Designing a minibinder against Desulfovibrio CheA

The surface covered by the binder was a largely helical face of the chemotaxis protein CheA from Desulfovibrio, made up of hydrophobic, polar and charged side chains.

Target sequence: MQGNDEVRSLFEEESRERLAAIERGLLDLEKHGADADQAMIHGIFREAHSVKAGANLLGLKSIESLAHKLENVLEMIRRGELTPTGRIVSILLEGLDALQDLLEDLDGSESRDISRPLERLARVESLRR

Starting binder, 84 residues: MSRRDAEARFYSSLARIIFLLMVADNPGLLEELAKEGPYDEAYDEALRRLKKADIEVDEERFRRIFRKVAIRYVEEYEEQRRRQ

Co-folded model of the target and the binder:
């Protein structure tokens, strides 16, 4: 495996693990609502931040954009500005599915249509007044 | 997962990604580090990349973790050369 292929493989493998951790955390968040563990919320926020940072370094703008939106919504939940209802969790999980699709083909990720998950996440962000 | 565990994974992952990108950009980097140590110049370049990407880190923690990552990759490089 040569240069950029090695770093892309590392990023893909690690990001897949991070998305799985975020998914598990989101399901726990939905179950516990306002009683959710703050350490767990911080953990999944950090996982999304890590995906965003790696995508940034690799120039993967679509992945970076989706991870950034997920990060912003998770930050709202962490700050208590947003309650993680079943609807909110469903939108976050939809974003994770889109990220997993992008990770399956990094070379094609920049031309994939991700407007729907981005728009749904942006609408959640706009709930903050 | 604990806050400390997630943070350690963040720094470790970041250091590995940046180091591998630096090697891709300068294929002679591993040989240079194997011969010349210390790793301060490589660390300075890694920090410049983080700042350019607007990624905030605790610089002391990143330096320590980056050095460990770099040493491990250099050791792997040297071991592979000895087996040839």
């Amino acid at each position: 495996m040569q240069g950029n292929d090695e770093v892309r493989s590392l990023f893909e493998e690690e990001s897949r693990e991070r998305l799985a951790a975020i998914e598990r955390g989101l399901l726990d968040l939905e179950k516990h609502g306002a009683d959710a563990d703050q350490a767990m919320i911080h953990g999944i926020f950090r996982e999304a931040h890590s995906v965003k940072a790696g995508a940034n370094l690799l120039g993967l703008k679509s992945i970076e954009s989706l991870a950034h939106k997920l990060e912003n919504v998770l930050e709202m939940i962490r700050r208590g500005e947003l309650t993680p209802t079943g609807r909110i969790v469903s939108i976050l999980l939809e974003g994770l599915d889109a990220l997993q699709d992008l990770l399956e083909d990094l070379d094609g990720s920049e031309s994939r249509d991700i407007s729907r998950p981005l728009e749904r996440l942006a609408r959640v962000e706009s709930l903050r007044r | 997962m604990s806050r400390r565990d997630a943070e350690a994974r963040f720094y470790s992952s970041l250091a590995r990604i940046i180091f591998l990108l630096m090697v891709a950009d300068n294929p002679g980097l591993l040989e240079e580090l194997a011969k010349e140590g210390p790793y301060d110049e490589a660390y300075d370049e890694a920090l410049r990349r983080l700042k350019k990407a607007d990624i905030e880190v605790d610089e002391e923690r990143f330096r320590r973790i980056f050095r460990k990552v770099a040493i491990r990759y250099v050791e792997e490089y040297e071991e592979q050369r000895r087996r040839q």

All structures were computer models, and all binding outcomes were predictions drawn from them, not measurements. Each round mutated the working design, the best binder up to that point, and was compared with it.

Round 1. Binder arginine 16 went to asparagine and leucine 20 to tryptophan. Arg16 had formed a salt bridge with target Glu14, while Leu20 lay against target Glu6 and Val7. The predicted verdict was a large loss. Asn16 touched target Leu10 but gave up the bridge, and Trp20 kept the leucine's partners. Either the missing charge or the added bulk could have been responsible.

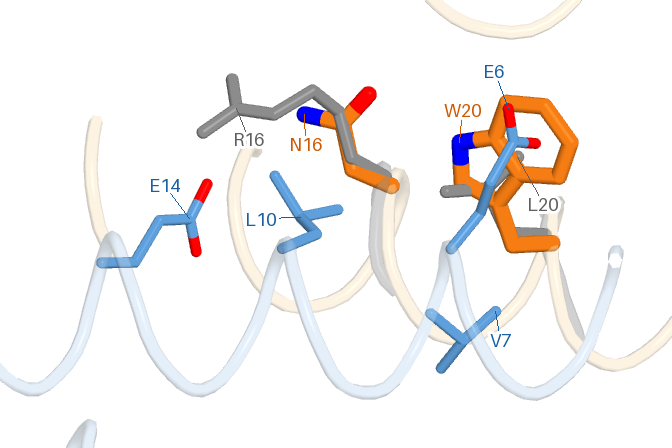
Arginine 16 to asparagine and leucine 20 to tryptophan near target Glu6, Val7, Leu10 and Glu14, with old side chains gray, new ones orange and target residues blue. Dashes in these pictures mark polar contacts in a single prediction; only those that persist from model to model count as bonds in the text.

Round 2. Binder phenylalanine 10, which rested on target His49 and Ser50, became methionine. This shifted predicted binding unfavorably. Met10 reached only His49, and binder Ser13 lost a hydrogen bond to target Arg18. A flexible chain probably covered this patch less well than a flat ring.

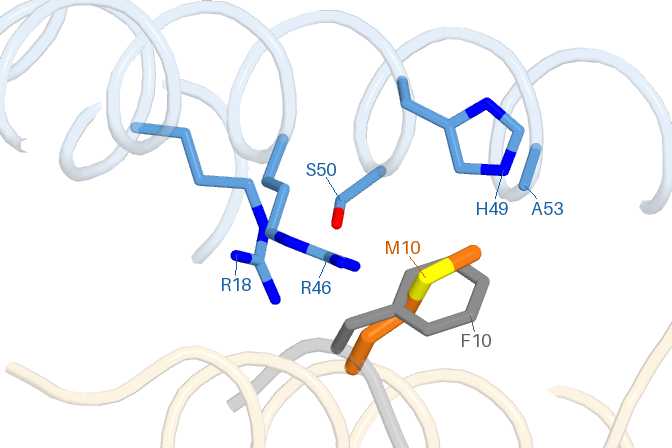
Phenylalanine 10 to methionine, with target His49, Ser50 and Ala53.

Round 3. Binder leucine 20, seated on target Glu6 and Val7, became arginine. The computed effect was unfavorable. Arg20 only grazed those residues and target Leu10, and binder Ile17 lost contact with Val7. A charged side chain seemed a poor substitute for leucine's snug hydrophobic fit.

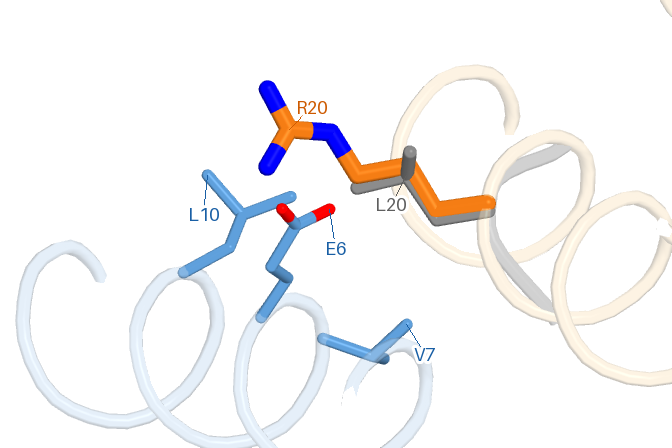
Leucine 20 to arginine, with target Glu6, Val7 and Leu10.

Round 4. Binder leucine 20 went to serine, again changing the residue against target Glu6 and Val7. Modeled binding was weaker than in the working design. Ser20 touched Val7 but not Glu6, and was probably too small and polar to fill the leucine's place.

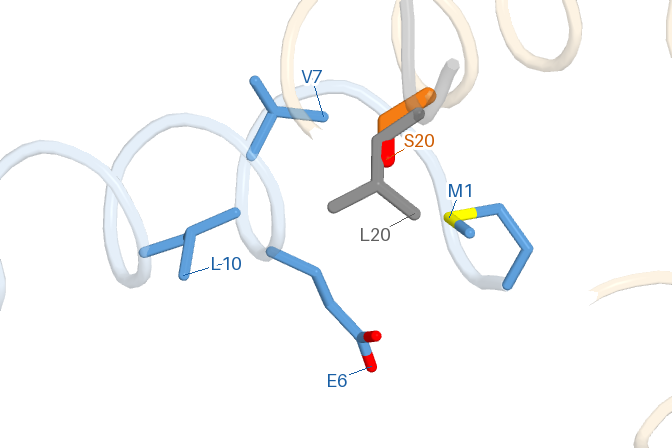
Leucine 20 to serine, with target Glu6, Val7 and Leu10.

Round 5. Binder arginine 9 went to lysine and phenylalanine 10 to proline. Arg9 had paired with target Glu47 while lying near the like-charged Arg18, and Phe10 had covered target His49 and Ser50. Predicted affinity fell sharply. The binder could not be placed reliably, so its contacts were unknown. Proline disrupts helices and was the likelier cause, though it was not tested alone.

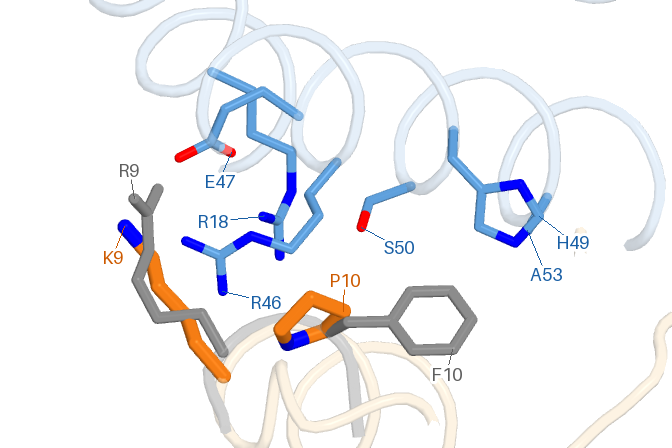
Arginine 9 to lysine and phenylalanine 10 to proline, with target Arg18, Glu47, His49 and Ser50.

Round 6. Binder glutamate 7 went to aspartate and phenylalanine 10 to tyrosine. Glu7 had only brushed target Arg46, and Phe10 had lain on target His49 and Ser50. This binder was predicted to outperform the working design, and both mutations were carried forward. Asp7 formed a salt bridge with Arg46. Tyr10 kept the ring's contacts, added target Ala53 and hydrogen-bonded to His49. Tyrosine offers a hydroxyl without giving up aromatic packing, but either mutation could have supplied the gain.

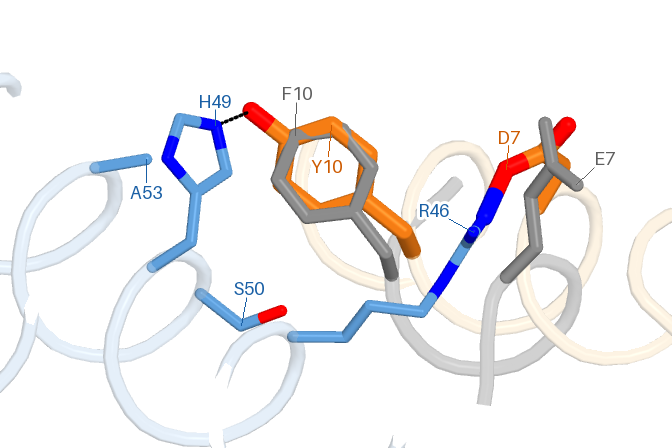
Glutamate 7 to aspartate and phenylalanine 10 to tyrosine, with target Arg46, His49, Ser50 and Ala53.

Round 7. Binder serine 13, hydrogen-bonded to target Glu14 and Arg18, became aspartate. The computed verdict was a heavy loss. Asp13 paired with Arg18 but sat close to the negative Glu14, and binder Arg9 lost its bridge to target Glu47. A small neutral hydroxyl apparently suited these oppositely charged neighbors better.

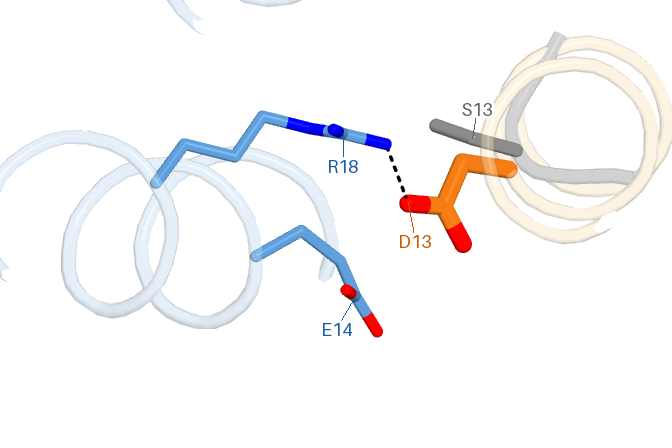
Serine 13 to aspartate, with target Glu14 and Arg18.

Round 8. Binder arginine 16 went to tyrosine and alanine 53 to phenylalanine. Arg16 had bridged to target Glu14, and the backbone of binder Ala53 had hydrogen-bonded to target Asn56. Together the mutations shifted predicted binding strongly for the worse. No dependable arrangement of the complex emerged, leaving the loss of charge and crowding by the new rings as untested explanations.

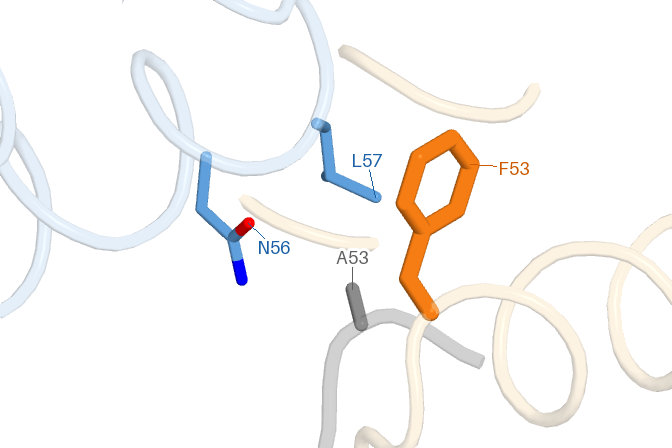
Alanine 53 to phenylalanine in the binder, with target Asn56 and Leu57.

Round 9. Binder leucine 20 went to glutamate and arginine 49 to histidine. Leu20 had contacted target Glu6 and Val7, while Arg49 had scarcely reached target Leu57. The modeled effect was highly unfavorable. Glu20 retained only Val7, binder His49 stayed marginal, and binder Leu21 lost Leu57. An acid probably fitted badly beside Glu6 and a hydrophobic valine, although the histidine may have contributed.

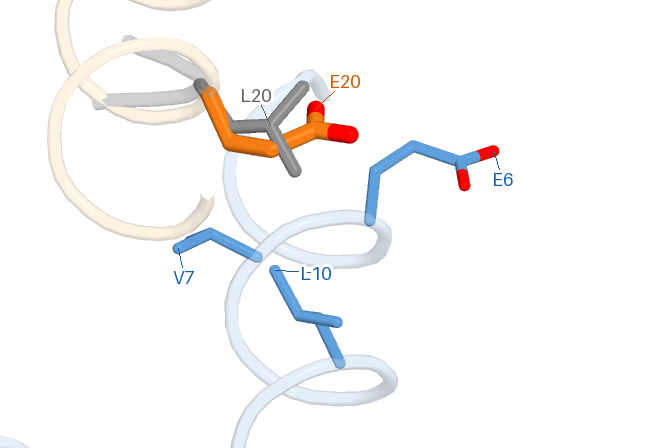
Leucine 20 to glutamate, with target Glu6, Val7 and Leu10.

Round 10. Binder leucine 14 went to arginine and leucine 20 to valine. Leu14 had lightly touched target Ala53 and Leu57, and Leu20 had sat on target Glu6 and Val7. Binding was predicted to be much weaker than in the working design. The binder's position was too uncertain to read contacts. A charge near hydrophobic residues could have hurt, as could valine's shorter reach and lower helix propensity.

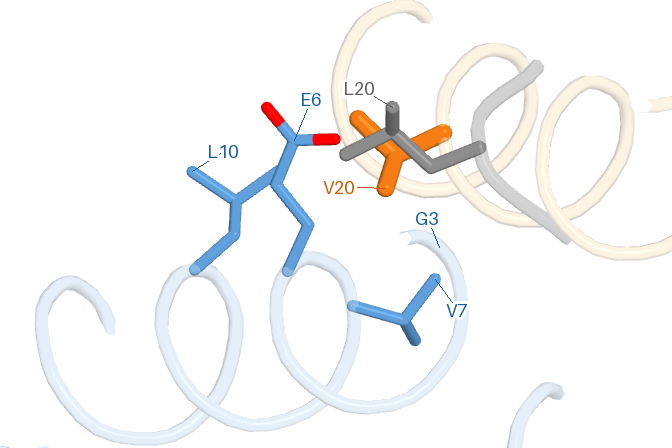
Leucine 20 to valine, with target Gly3, Glu6, Val7 and Leu10.

Round 11. Binder alanine 24, which touched target Gly3, became glutamate. The binder showed a gain in predicted affinity, and Glu24 joined the working design. It kept the Gly3 contact and formed a salt bridge with target Arg8, while binder Ile17 gained target Leu58. The longer, acidic side chain probably helped by reaching a complementary charge at the interface edge.

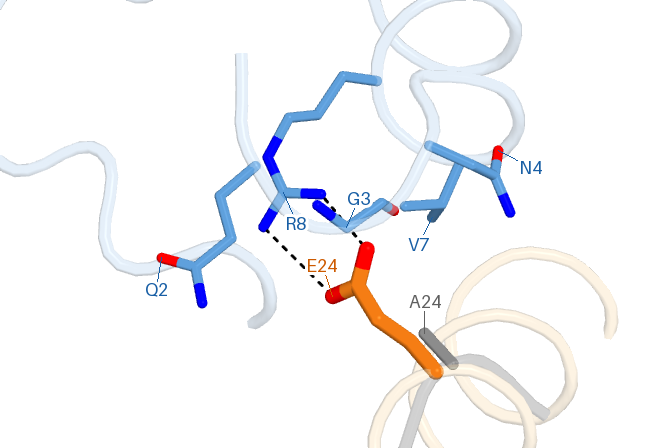
Alanine 24 to glutamate, with target Gly3, Asn4, Val7 and Arg8.

Round 12. Binder arginine 61 went to leucine and glutamate 76 to arginine. Neither old residue, both in the fourth helix, had touched the target consistently. The variant outperformed the working design in the prediction, and both mutations were kept. Leu61 still made no lasting contact, but Arg76 formed a salt bridge with target Glu6. That charge pair was a plausible cause, though an indirect effect of Leu61 could not be excluded.

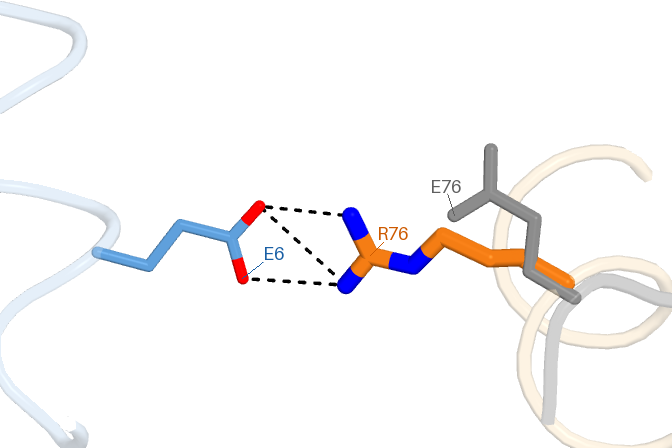
Glutamate 76 to arginine, with target Glu6.

Round 13. Binder leucine 20, still against target Glu6 and Val7, became lysine. The predicted verdict was a large loss. Lys20 bridged to Glu6 and lay against target Val7 and Leu10, but binder Arg76 lost its own bridge to Glu6, and binder Leu21 lost target Leu57. Lysine seemingly just displaced an existing charge pair while disturbing the hydrophobic fit.

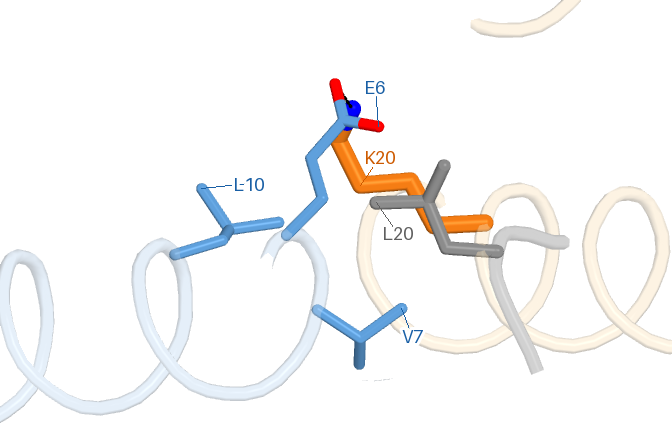
Leucine 20 to lysine, with target Glu6, Val7 and Leu10.

Round 14. Binder serine 13 went to asparagine and leucine 21 to isoleucine. Ser13 had hydrogen-bonded to target Glu14, and Leu21 had nestled among target Val7, Leu57 and Leu58. Computed binding shifted very unfavorably. Asn13 touched Glu14 without the hydrogen bond, Ile21 lost Val7, and binder Tyr10 lost its hydrogen bond to target His49. Both sites may have been sensitive to shape, but their effects were not separated.

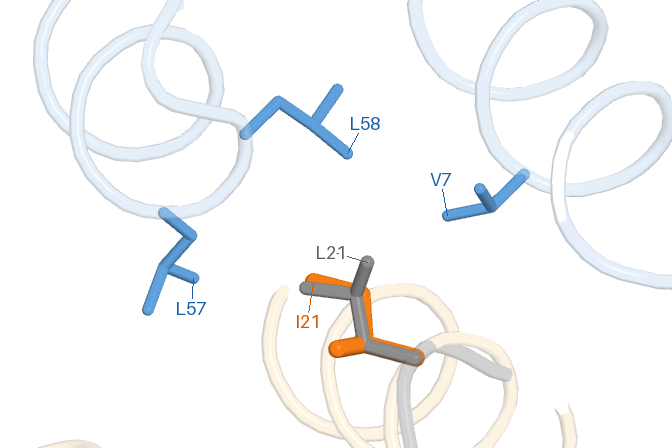
Leucine 21 to isoleucine, with target Val7, Leu57 and Leu58.

Round 15. Binder leucine 14 went to lysine and tyrosine 73 to methionine. Leu14 had skimmed target Ala53 and Leu57, and Tyr73 had skimmed target Glu6 and Leu10. The predicted effect was strongly unfavorable. Lys14 hydrogen-bonded to target Ser50 and pressed against target Ala53, Gly54 and Leu57, but approached the positive Arg18. Met73 had no steady partner, and binder Ile17 and Leu21 both lost target Leu58. Repulsion and disturbed packing may have outweighed the new contacts, with neither mutation isolated.

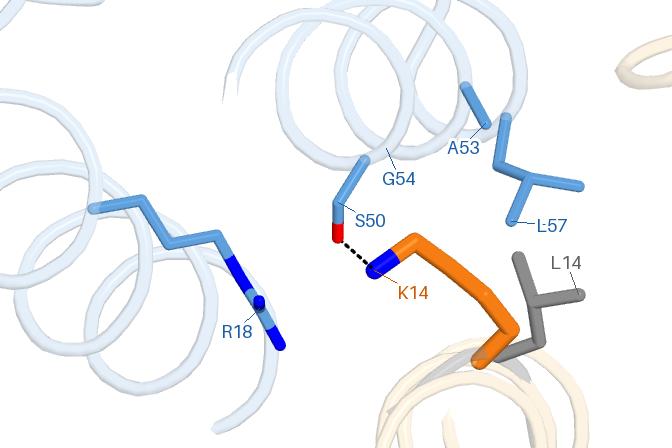
Leucine 14 to lysine, with target Arg18, Ser50, Ala53, Gly54 and Leu57.

Round 16. Binder serine 13 went to lysine and glutamate 24 to methionine. Ser13 had hydrogen-bonded to target Glu14, while Glu24 by then only grazed target Asn4 and Val7. Modeled binding was far weaker than in the working design. The binder docked differently, with Lys13 bridging to target Glu6 and Met24 lying against target Phe11, Glu14, Arg18 and Gly54. These contacts belonged to the new arrangement and did not reveal which mutation had upset the old one.

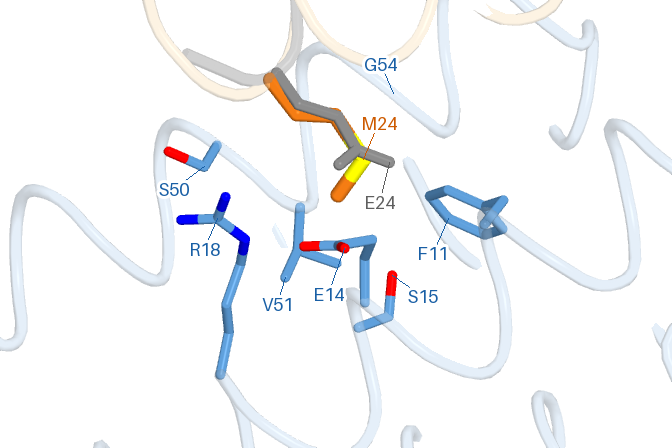
Glutamate 24 to methionine, with the old binder laid onto the new pose, near target Phe11, Glu14, Arg18, Ser50 and Gly54.

The best design overall came from round 12. It carried Asp7, Tyr10, Glu24, Leu61 and Arg76, had a confidently modeled interface, and was predicted to bind far better than the starting binder.

Final binder: MSRRDADARYYSSLARIIFLLMVEDNPGLLEELAKEGPYDEAYDEALRRLKKADIEVDEELFRRIFRKVAIRYVERYEEQRRRQ

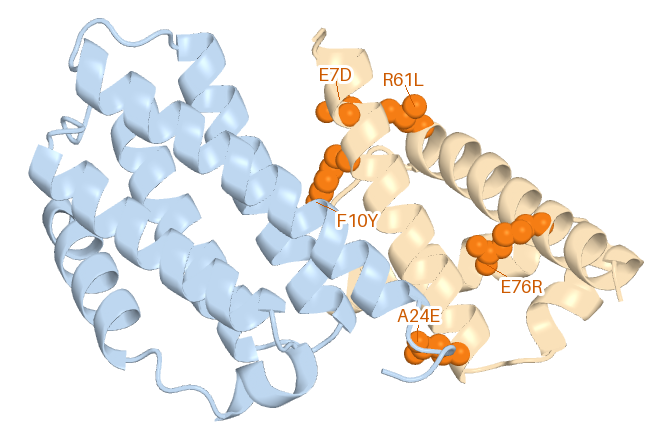
The final complex, with the target pale blue, the binder pale orange and side chains that differ from the start as orange spheres.

The predictions favored a hydrophobic center, with binder Ile17, Ile18, Leu21 and Ile55 covering the patch formed by target Val7, Leu57 and Leu58. Beside it they favored leucine at position 20, where every variant with a replacement fared worse. Position 10 suited an aromatic ring against target His49, Ser50 and Ala53, with tyrosine adding a hydrogen bond. Position 13 suited a small neutral serine facing target Glu14.

Around this center, the favored design paired binder Arg9, Arg16 and Arg76 with target Glu47, Glu14 and Glu6, respectively. Acids at positions 7 and 24 came with predicted gains, although their salt bridges did not persist in the final model. The predictions argued against charges at positions 13 and 20. Less certainly, because these came in paired mutations, they also disfavored a positive residue at 14, proline at 10, isoleucine at 21 and the removal of Arg16.